# Substitutions in a nanobody against a Polaribacter helix-turn-helix regulator

The starting design is a 120-residue nanobody (VHH) modelled against a helix-turn-helix transcriptional regulator from Polaribacter, possibly just one domain of that protein.

Target sequence: MLLEEKAEKVRKRIRSTRLEKEFTQDYVGQKLGVSQKTYHRLENGKSQLKVEILFRLAIVLEVNASYFLEI

Starting nanobody: EVQLVESGGGLVQPGGSLRLSCTTSTSLSRIFLVGWYRQAPGKQRELVASIFRSGKLRYADSMKGRFTISRDNARNTVFLEMNNLTTEDTAVYYCNALVVNDDGDLDRYWGQGTQVTVSS

A model of the two together, with the target as the first chain:
């Protein structure tokens, strides 16, 4: 699996987890200390998904960070 | 915009059953999650049950086994069958729909609510 394909699968898992929790992009952004627009870019591949953000997302979305990597 | 119309509420004796209906103004295939919440006087609105577009079901732990959510896609209707009702189930029951918009975010819609009263 290409590296870009892996990153996209991780982002899709983040999105599906957020949707299942019924969280808006604005809500998640607020918990991360970023704007809704900034979060939208992270989730949609318009900015880099850094490891620190992944761990913070795991906290906000109430899952273990490893869950996002089980692609 | 999605419109939701609940029906089937009313007065029932303890131990009784009710079936709530929620009819949506758009196809259920276009709605990510449809479900039921309830709010008793002086309490916060709480999840009862939801059904995802995929067919996956979600129940609040306290409702599992007594309440059943189902749907009829042809009629754009979601049902909540409530059995073995007690006075603690007295609340306004709300239908709720979540639609994923073009940005990948959620738009939330509520019905007007239907009163369920469990009393002897």
């Amino acid at each position: 699996m290409l590296l870009e394909e892996k990153a996209e699968k991780v982002r899709k898992r983040i999105r599906s987890t957020r949707l299942e929790k019924e969280f808006t992009q604005d809500y998640v952004g607020q918990k991360l200390g970023v704007s809704q627009k900034t979060y939208h870019r992270l989730e949609n591949g318009k900015s880099q998904l850094k490891v620190e953000i992944l761990f913070r997302l795991a906290i906000v979305l109430e899952v273990n960070a490893s869950y996002f990597l089980e692609i | 915009e999605v419109q939701l119309v609940e029906s089937g509420g009313g007065l029932v004796q303890p131990g009784g059953s009710l079936r709530l209906s929620c009819t949506t103004s758009t196809s259920l295939s276009r709605i990510f999650l449809v479900g039921w919440y309830r709010q008793a006087p002086g309490k916060q609105r709480e999840l009862v049950a939801s059904i995802f577009r995929s067919g996956k079901l979600r129940y609040a732990d306290s409702m599992k086994g007594r309440f059943t959510i189902s749907r009829d896609n042809a009629r754009n209707t979601v049902f909540l069958e409530m059995n073995n009702l007690t006075t603690e189930d007295t609340a306004v029951y709300y239908c709720n729909a979540l639609v994923v918009n073009d940005d990948g975010d959620l738009d939330r819609y509520w019905g007007q609510g239907t009163q369920v009263t469990v009393s002897s």

Numbering is sequential along each chain and follows no antibody scheme. Every structure and binding outcome described here is computed rather than measured.

The nanobody sits where a target helix runs into a loop. Its Phe32 (CDR1), Val100 and Leu106 (CDR3) gather around target Leu19, while its Phe52 (CDR2) rests on target Glu20. Target Glu22, in the loop, lies against binder Leu33, Leu98 and Leu106 and forms salt bridges with binder Arg58 and Arg108. In CDR3, the backbones of Asp103 and Gly104 hydrogen-bond to target Gln25 and Arg18 respectively, and binder Asp105 pairs with the charge of that arginine.

Each trial is made from, and compared with, the best design so far, called the reference. Substitutions made together share their outcome.

## Trial 1: F52L, L106D, R108I

Together, F52L, L106D and R108I are expected to hurt badly. The variant cannot be placed reliably on the target, so only the old contacts offer clues. R108I removes a positive partner of target Glu22, and L106D puts a negative charge where leucine met target Leu19 and Glu22, which probably adds repulsion.

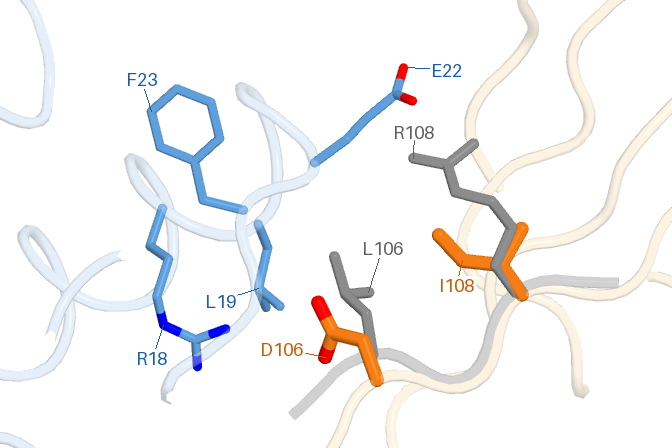
L106D and R108I laid onto the reference pose near target Arg18, Leu19, Glu22 and Phe23, with old side chains gray, new ones orange and target residues blue. These views use one predicted model apiece and draw its polar contacts as dashes; the discussion ignores those that don't recur across predictions.

## Trial 2: K56N, D103Q

The variant with K56N and D103Q scores below the reference. Binder Lys56 in CDR2 only grazes target Glu20, and binder Asp103 holds target Gln25 through backbone atoms that glutamine also has. With no dependable pose for the variant, the contacts leave the loss unexplained.

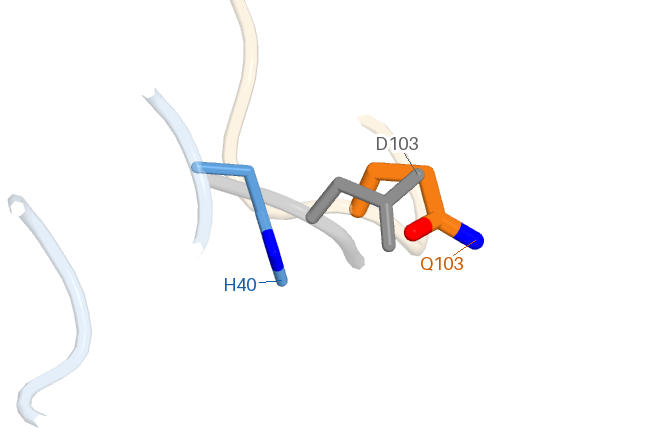
D103Q overlaid on the reference pose, beside target His40.

## Trial 3: D103Q, G104E

Pairing D103Q with G104E is expected to enhance affinity greatly, and this variant becomes the reference. In CDR3, Gln103 keeps the backbone bond to target Gln25 and now leans on target His40. Binder Glu104 keeps the backbone bond to target Arg18, adds one to Gln25 and lies against target Arg15.

The longer side chains appear to widen the interface, and an acid should suit a site beside arginines. D103Q also appears in trial 2, which points toward G104E, though neither is tested alone.

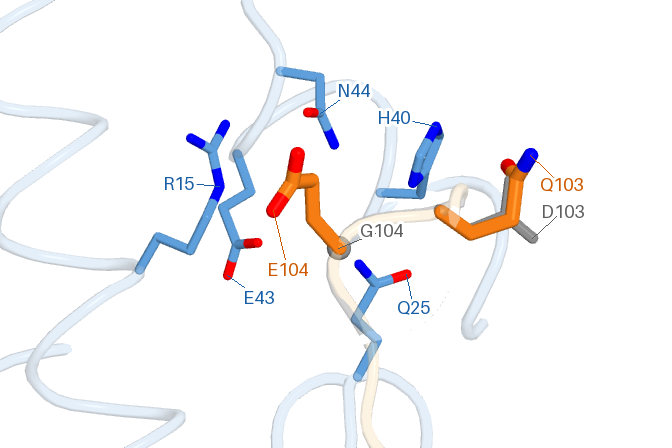
G104E and D103Q with target Arg15, Gln25, His40, Glu43 and Asn44.

## Trial 4: R30S, L33S, F52L

R30S, L33S and F52L are predicted to be helpful as a set, and all are carried forward. In CDR1, position 30 has no lasting target contact before or after, while Ser33 trades leucine's packing on target Glu22 for a hydrogen bond. Binder Leu52 rests on target Glu20 as phenylalanine did.

Target Glu22 also gains a hydrogen bond from binder Ser50 and packing from Arg58, but loses its hydrogen bond with binder Tyr37 and its salt bridge with Arg108. A small hydroxyl plausibly suits this carboxylate better than a hydrocarbon does.

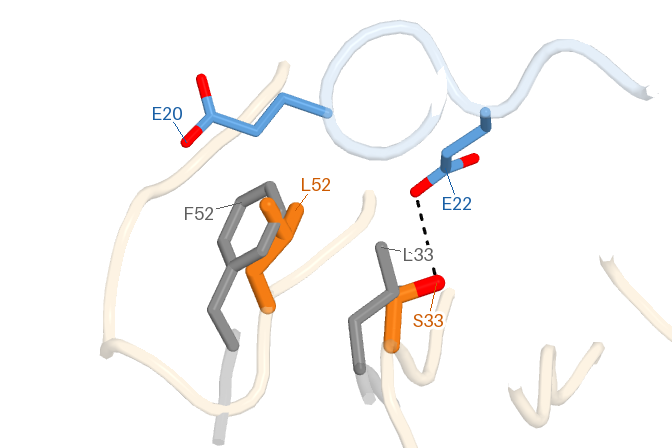
F52L and L33S beside target Glu20 and Glu22.

## Trial 5: S33N, D105N

With S33N and D105N, the design scores far below the reference and has no trustworthy pose. Binder Asp105 normally forms a salt bridge with target Arg18, fits against Thr24 and Gln25, and bonds to the Gln25 backbone. Asparagine keeps the shape but lacks the charge. The larger binder Asn33 may also disturb the bond to target Glu22.

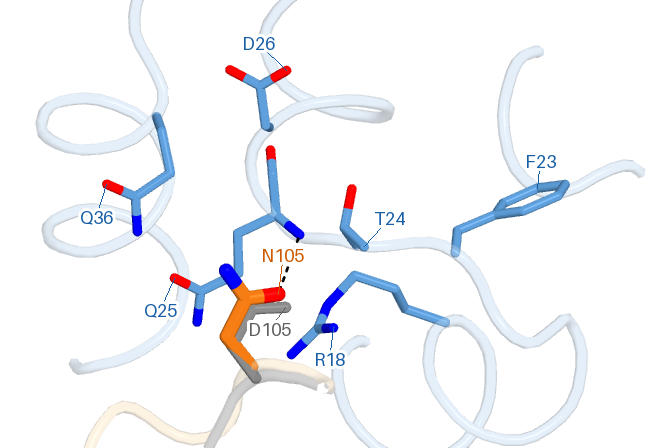
D105N with nearby target residues, including Arg18, Thr24 and Gln25.

## Trial 6: K56R, R58Y, D105Q, L106Q

Combining K56R, R58Y, D105Q and L106Q is expected to reduce affinity sharply. No clear binding mode emerges. K56R conserves the charge that pairs with target Glu20 in this reference, but R58Y and D105Q remove those that pair with target Glu22 and Arg18. L106Q also makes a partner of target Leu19 polar.

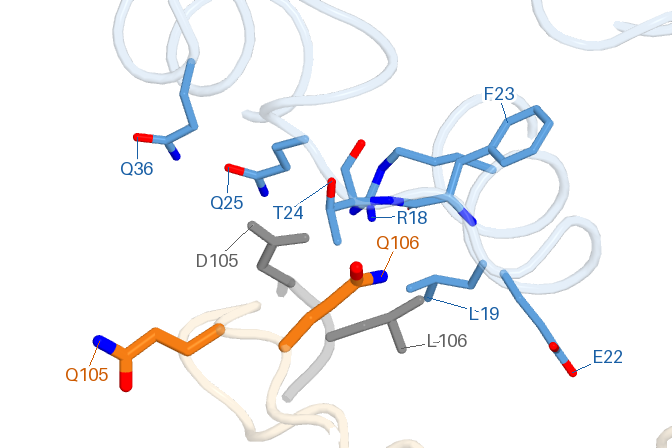
L106Q and D105Q placed on the reference pose, near target Arg18, Leu19, Glu22 and Gln25.

## Trial 7: S50T, E104N, D105Y, L106Y

S50T, E104N, D105Y and L106Y are predicted to be very harmful together. The variant's placement is uncertain. Adjacent tyrosines may crowd CDR3 against the target loop, and the acids facing target Arg15 and Arg18 are gone. In CDR2, Thr50 keeps a hydroxyl for target Glu22 but adds a branch.

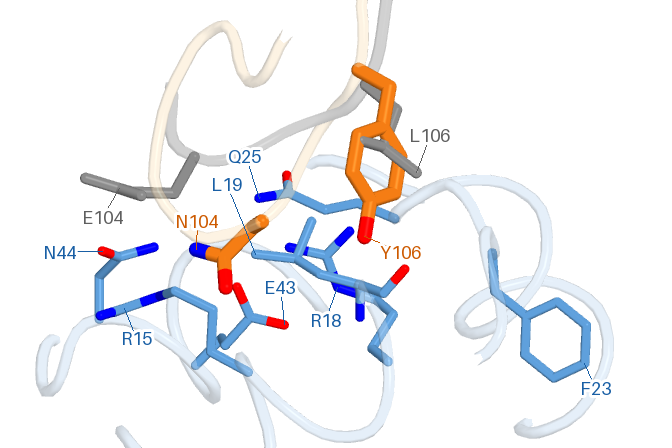
L106Y and E104N superimposed on the reference pose, with target Arg15, Arg18, Leu19 and Gln25.

## Trial 8: R58Y, R108K

The pair R58Y and R108K is expected to hurt severely, and yields no reliable pose. Binder Arg108 only brushes target Glu22 in this reference, whereas binder Arg58 lies along it and forms a salt bridge. Losing that bridge is therefore the likelier cause.

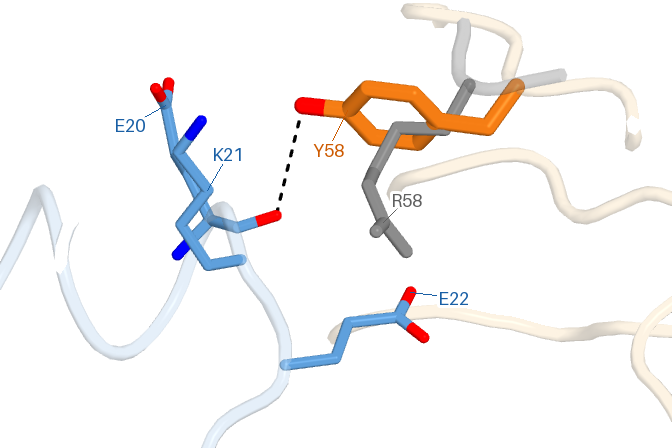
R58Y beside target Glu20, Lys21 and Glu22.

## Trial 9: S33N, L52Y, L98M, L106Q

A design carrying S33N, L52Y, L98M and L106Q scores far below the reference. Its new contacts cannot be predicted with confidence. Binder positions 33, 98 and 106 all border target Glu22, and Tyr52 adds bulk near target Glu20. Crowding there, or losing the hydrophobic contact between binder Leu106 and target Leu19, could account for the drop.

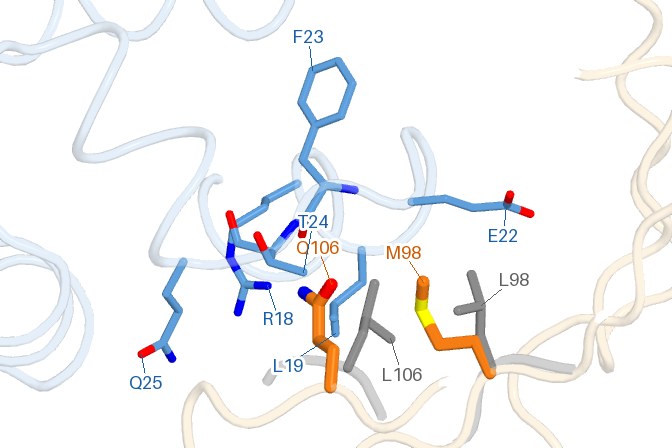
L106Q and L98M laid onto the reference pose, near target Leu19, Glu22 and Phe23.

## Trial 10: L52Q, K56N, L98A, V99T

L52Q, K56N, L98A and V99T are jointly expected to help, giving a new reference. Where leucine simply rested on target Glu20, binder Gln52 hydrogen-bonds to that residue's backbone and to target Glu22. Binder Ala98 largely withdraws from Glu22, and binder Arg108 regains its salt bridge there.

Binder Asn56 gives up the salt bridge to target Glu20, binder Phe32 loses its packing on the same residue, and position 99 still makes no steady contact. The added polar bonds seem to outweigh these losses.

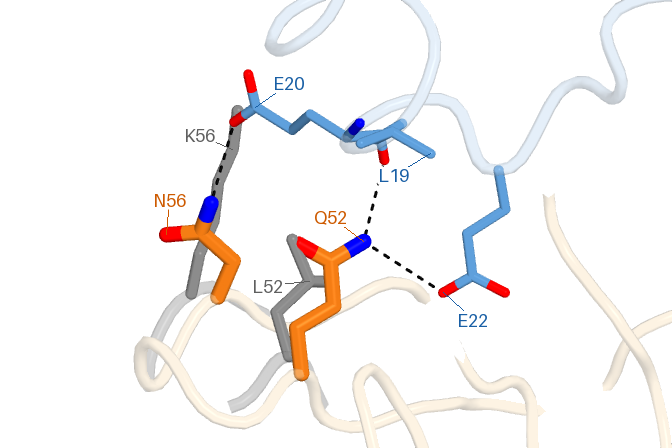
L52Q and K56N with target Leu19, Glu20 and Glu22.

## Trial 11: S33I, Q103D

S33I with Q103D is expected to reduce affinity substantially. Binder Ile33 presses against target Glu22 but cannot supply serine's hydrogen bond, while binder Asp103 retains the contacts with target Gln25 and His40. The missing hydroxyl is the more visible explanation, although the new charge may contribute.

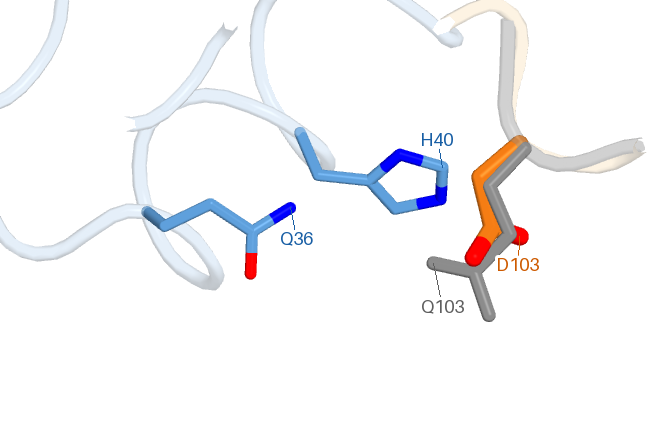
Q103D beside target Gln36 and His40.

## Trial 12: Q52N, R58Y

These CDR2 substitutions, Q52N and R58Y, are predicted to be strongly harmful. The shorter Asn52 bonds to target Glu20 but no longer to Glu22, and Tyr58 has no stable contact. Binder Ser50 also loses its bond to Glu22. Renewed packing of binder Phe32 on target Glu20 apparently cannot compensate.

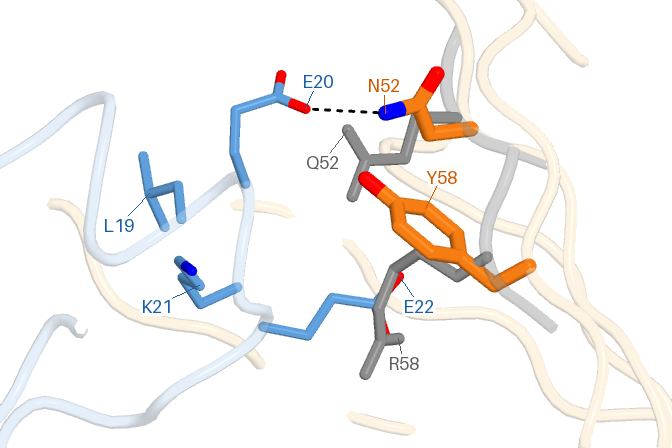
Q52N and R58Y with target Leu19, Glu20, Lys21 and Glu22.

## Trial 13: F32Y, R58K

The F32Y and R58K variant scores below the reference. Binder Tyr32 covers target Leu19 as phenylalanine did. Binder Lys58 bonds to the backbone of target Glu20 instead of pairing with Glu22, and binder Ser50 lets go of Glu22 too. Positive charge alone seems insufficient at position 58, where arginine's reach and flat guanidinium group may matter.

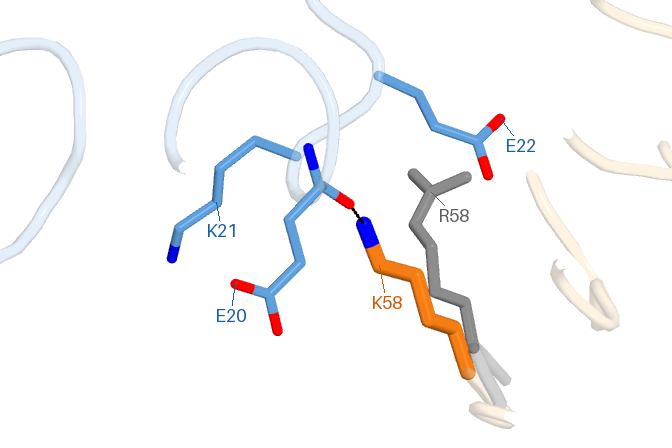
R58K near target Glu20, Lys21 and Glu22.

## Trial 14: Q52F, Q103D, E104D

Introducing Q52F, Q103D and E104D is expected to hurt. Binder Phe52 touches target Glu20 and Glu22 without hydrogen-bonding, and Glu22 loses binder Arg58's packing and Arg108's salt bridge. In CDR3, Asp103 preserves the existing contacts, while Asp104 gains a salt bridge to target Arg15 but drops the backbone bond to target Gln25. A new ion pair need not improve the whole interface.

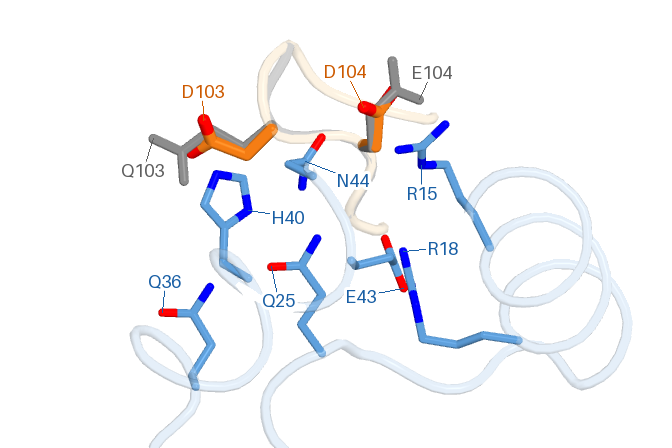
E104D and Q103D with target residues including Arg15, Arg18, Gln25 and His40.

## Trial 15: R58E, R108P

R58E and R108P together are predicted to be highly harmful, leaving no credible pose. They remove the arginines that pair with target Glu22. Binder Glu58 would probably repel that acid, and proline may distort the CDR3 backbone.

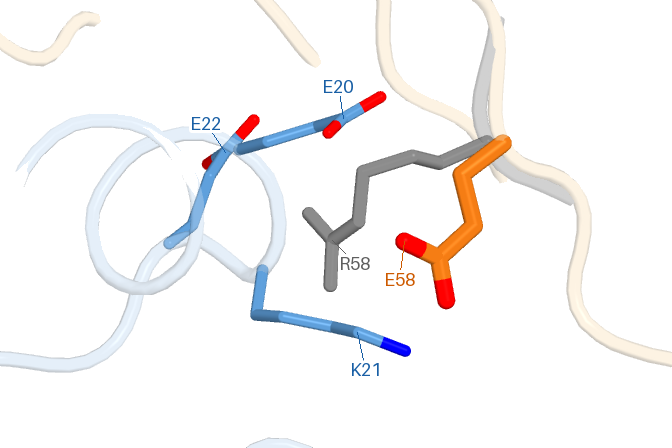
R58E overlaid on the reference pose, beside target Glu20, Lys21 and Glu22.

## Trial 16: S33G, R58Y, E104Q, R108K

The combination of S33G, R58Y, E104Q and R108K scores far below the reference. Target Glu22 loses its hydrogen bonds from binder positions 33 and 50 and its salt bridges, with binder Lys108 bonding to its backbone instead. Binder Gln104 keeps contact with target Arg15 and Arg18 but loses the bond to Gln25. Stripping partners from the Glu22 carboxylate is probably the main cost.

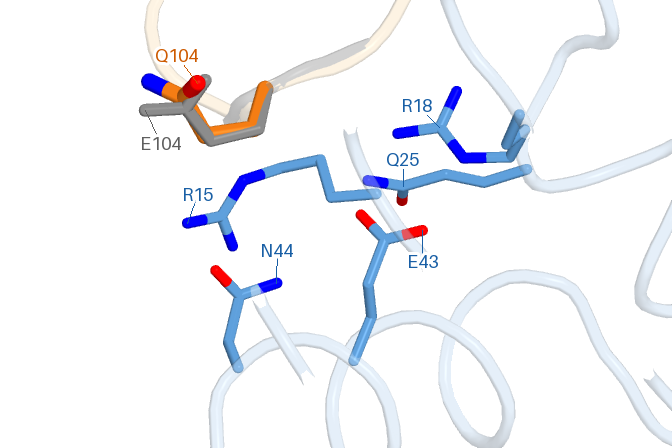
E104Q among target Arg15, Arg18, Gln25, Glu43 and Asn44.

## Trial 17: F32H, S33A, Q52R, E104N

As a group, F32H, S33A, Q52R and E104N are expected to reduce affinity. Binder His32 adds a bond to the backbone of target Leu19, binder Arg52 forms salt bridges with target Glu20 and Glu22, and binder Asn104 bonds to target Asn44. However, Glu22 loses the hydrogen bond from binder position 33 and packing from Arg58. These mixed changes do not clearly explain the result.

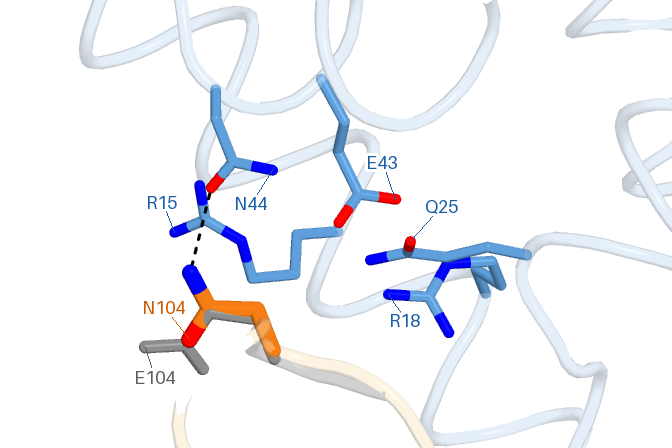
E104N with target Arg15, Arg18, Gln25, Glu43 and Asn44.

## Trial 18: N56K, R58G, D105E, L106F

N56K, R58G, D105E and L106F are expected to hurt greatly, and the pose is unresolved. Glycine removes the side chain that pairs with target Glu22. In CDR3, Glu105 may be too long for aspartate's place by target Arg18, and Phe106 too bulky for leucine's place against target Leu19, Glu22 and Phe23. Restoring binder Lys56 does not rescue the set.

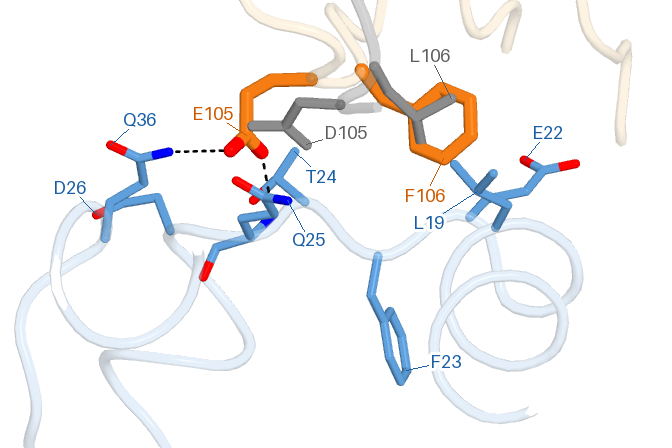
D105E and L106F near target Leu19, Glu22, Phe23, Thr24 and Gln25.

## Trial 19: S33L, Q52F

With S33L and Q52F, the nanobody scores far below the reference and cannot be positioned confidently. Both restore starting residues, removing hydrogen-bond donors for target Glu22. The starting design accommodates this pair, which suggests that its effect depends on the substitutions made since.

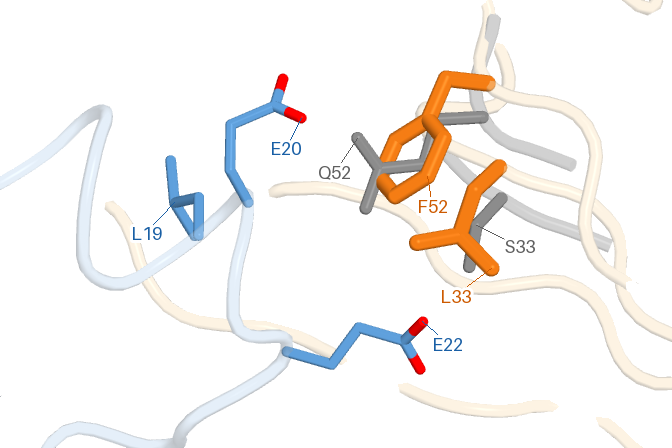
Q52F and S33L beside target Leu19, Glu20 and Glu22.

## Final design: R30S, L33S, F52Q, K56N, L98A, V99T, D103Q, G104E

The best design comes from trial 10 and builds on trials 3 and 4. It scores far above the start, and its interface is predicted with confidence.

Final nanobody: EVQLVESGGGLVQPGGSLRLSCTTSTSLSSIFSVGWYRQAPGKQRELVASIQRSGNLRYADSMKGRFTISRDNARNTVFLEMNNLTTEDTAVYYCNAATVNDQEDLDRYWGQGTQVTVSS

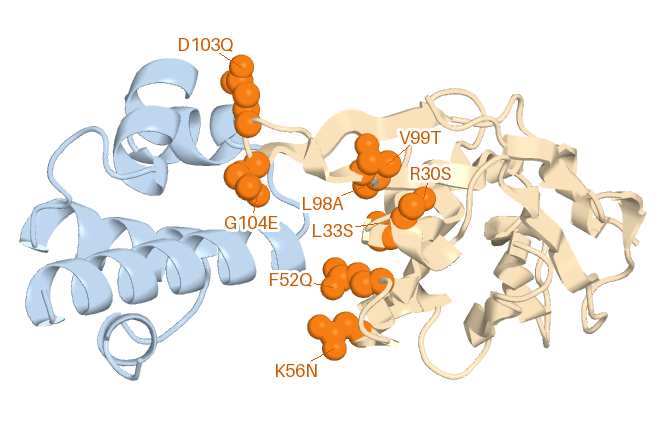
The whole final complex, with the target pale blue, the binder pale orange and side chains that differ from the start as orange spheres.

## What the target wants from a binder

The predictions favor polar, positively charged surroundings for target Glu22: small hydroxyls at binder positions 33 and 50, a glutamine at 52 that also reaches the target Glu20 backbone, and arginines at 58 and 108. Every variant replacing Arg58 loses ground, even with lysine. Target Leu19 is best matched by hydrophobic partners, here binder Phe32, Val100 and Leu106.

In CDR3, the predictions favor Gln103 against target His40, Glu104 against target Arg15 and Asp105 paired with target Arg18, supported by backbone hydrogen bonds to target Arg18 and Gln25. No variant replacing binder Asp105 or Leu106 retains a reliable pose.

The changes to avoid are bulky hydrophobic groups at binder positions 33 and 52, acids near target Glu22, and altered size or charge at 105 and 106. Because every trial combines substitutions, these preferences are inferred from recurring patterns.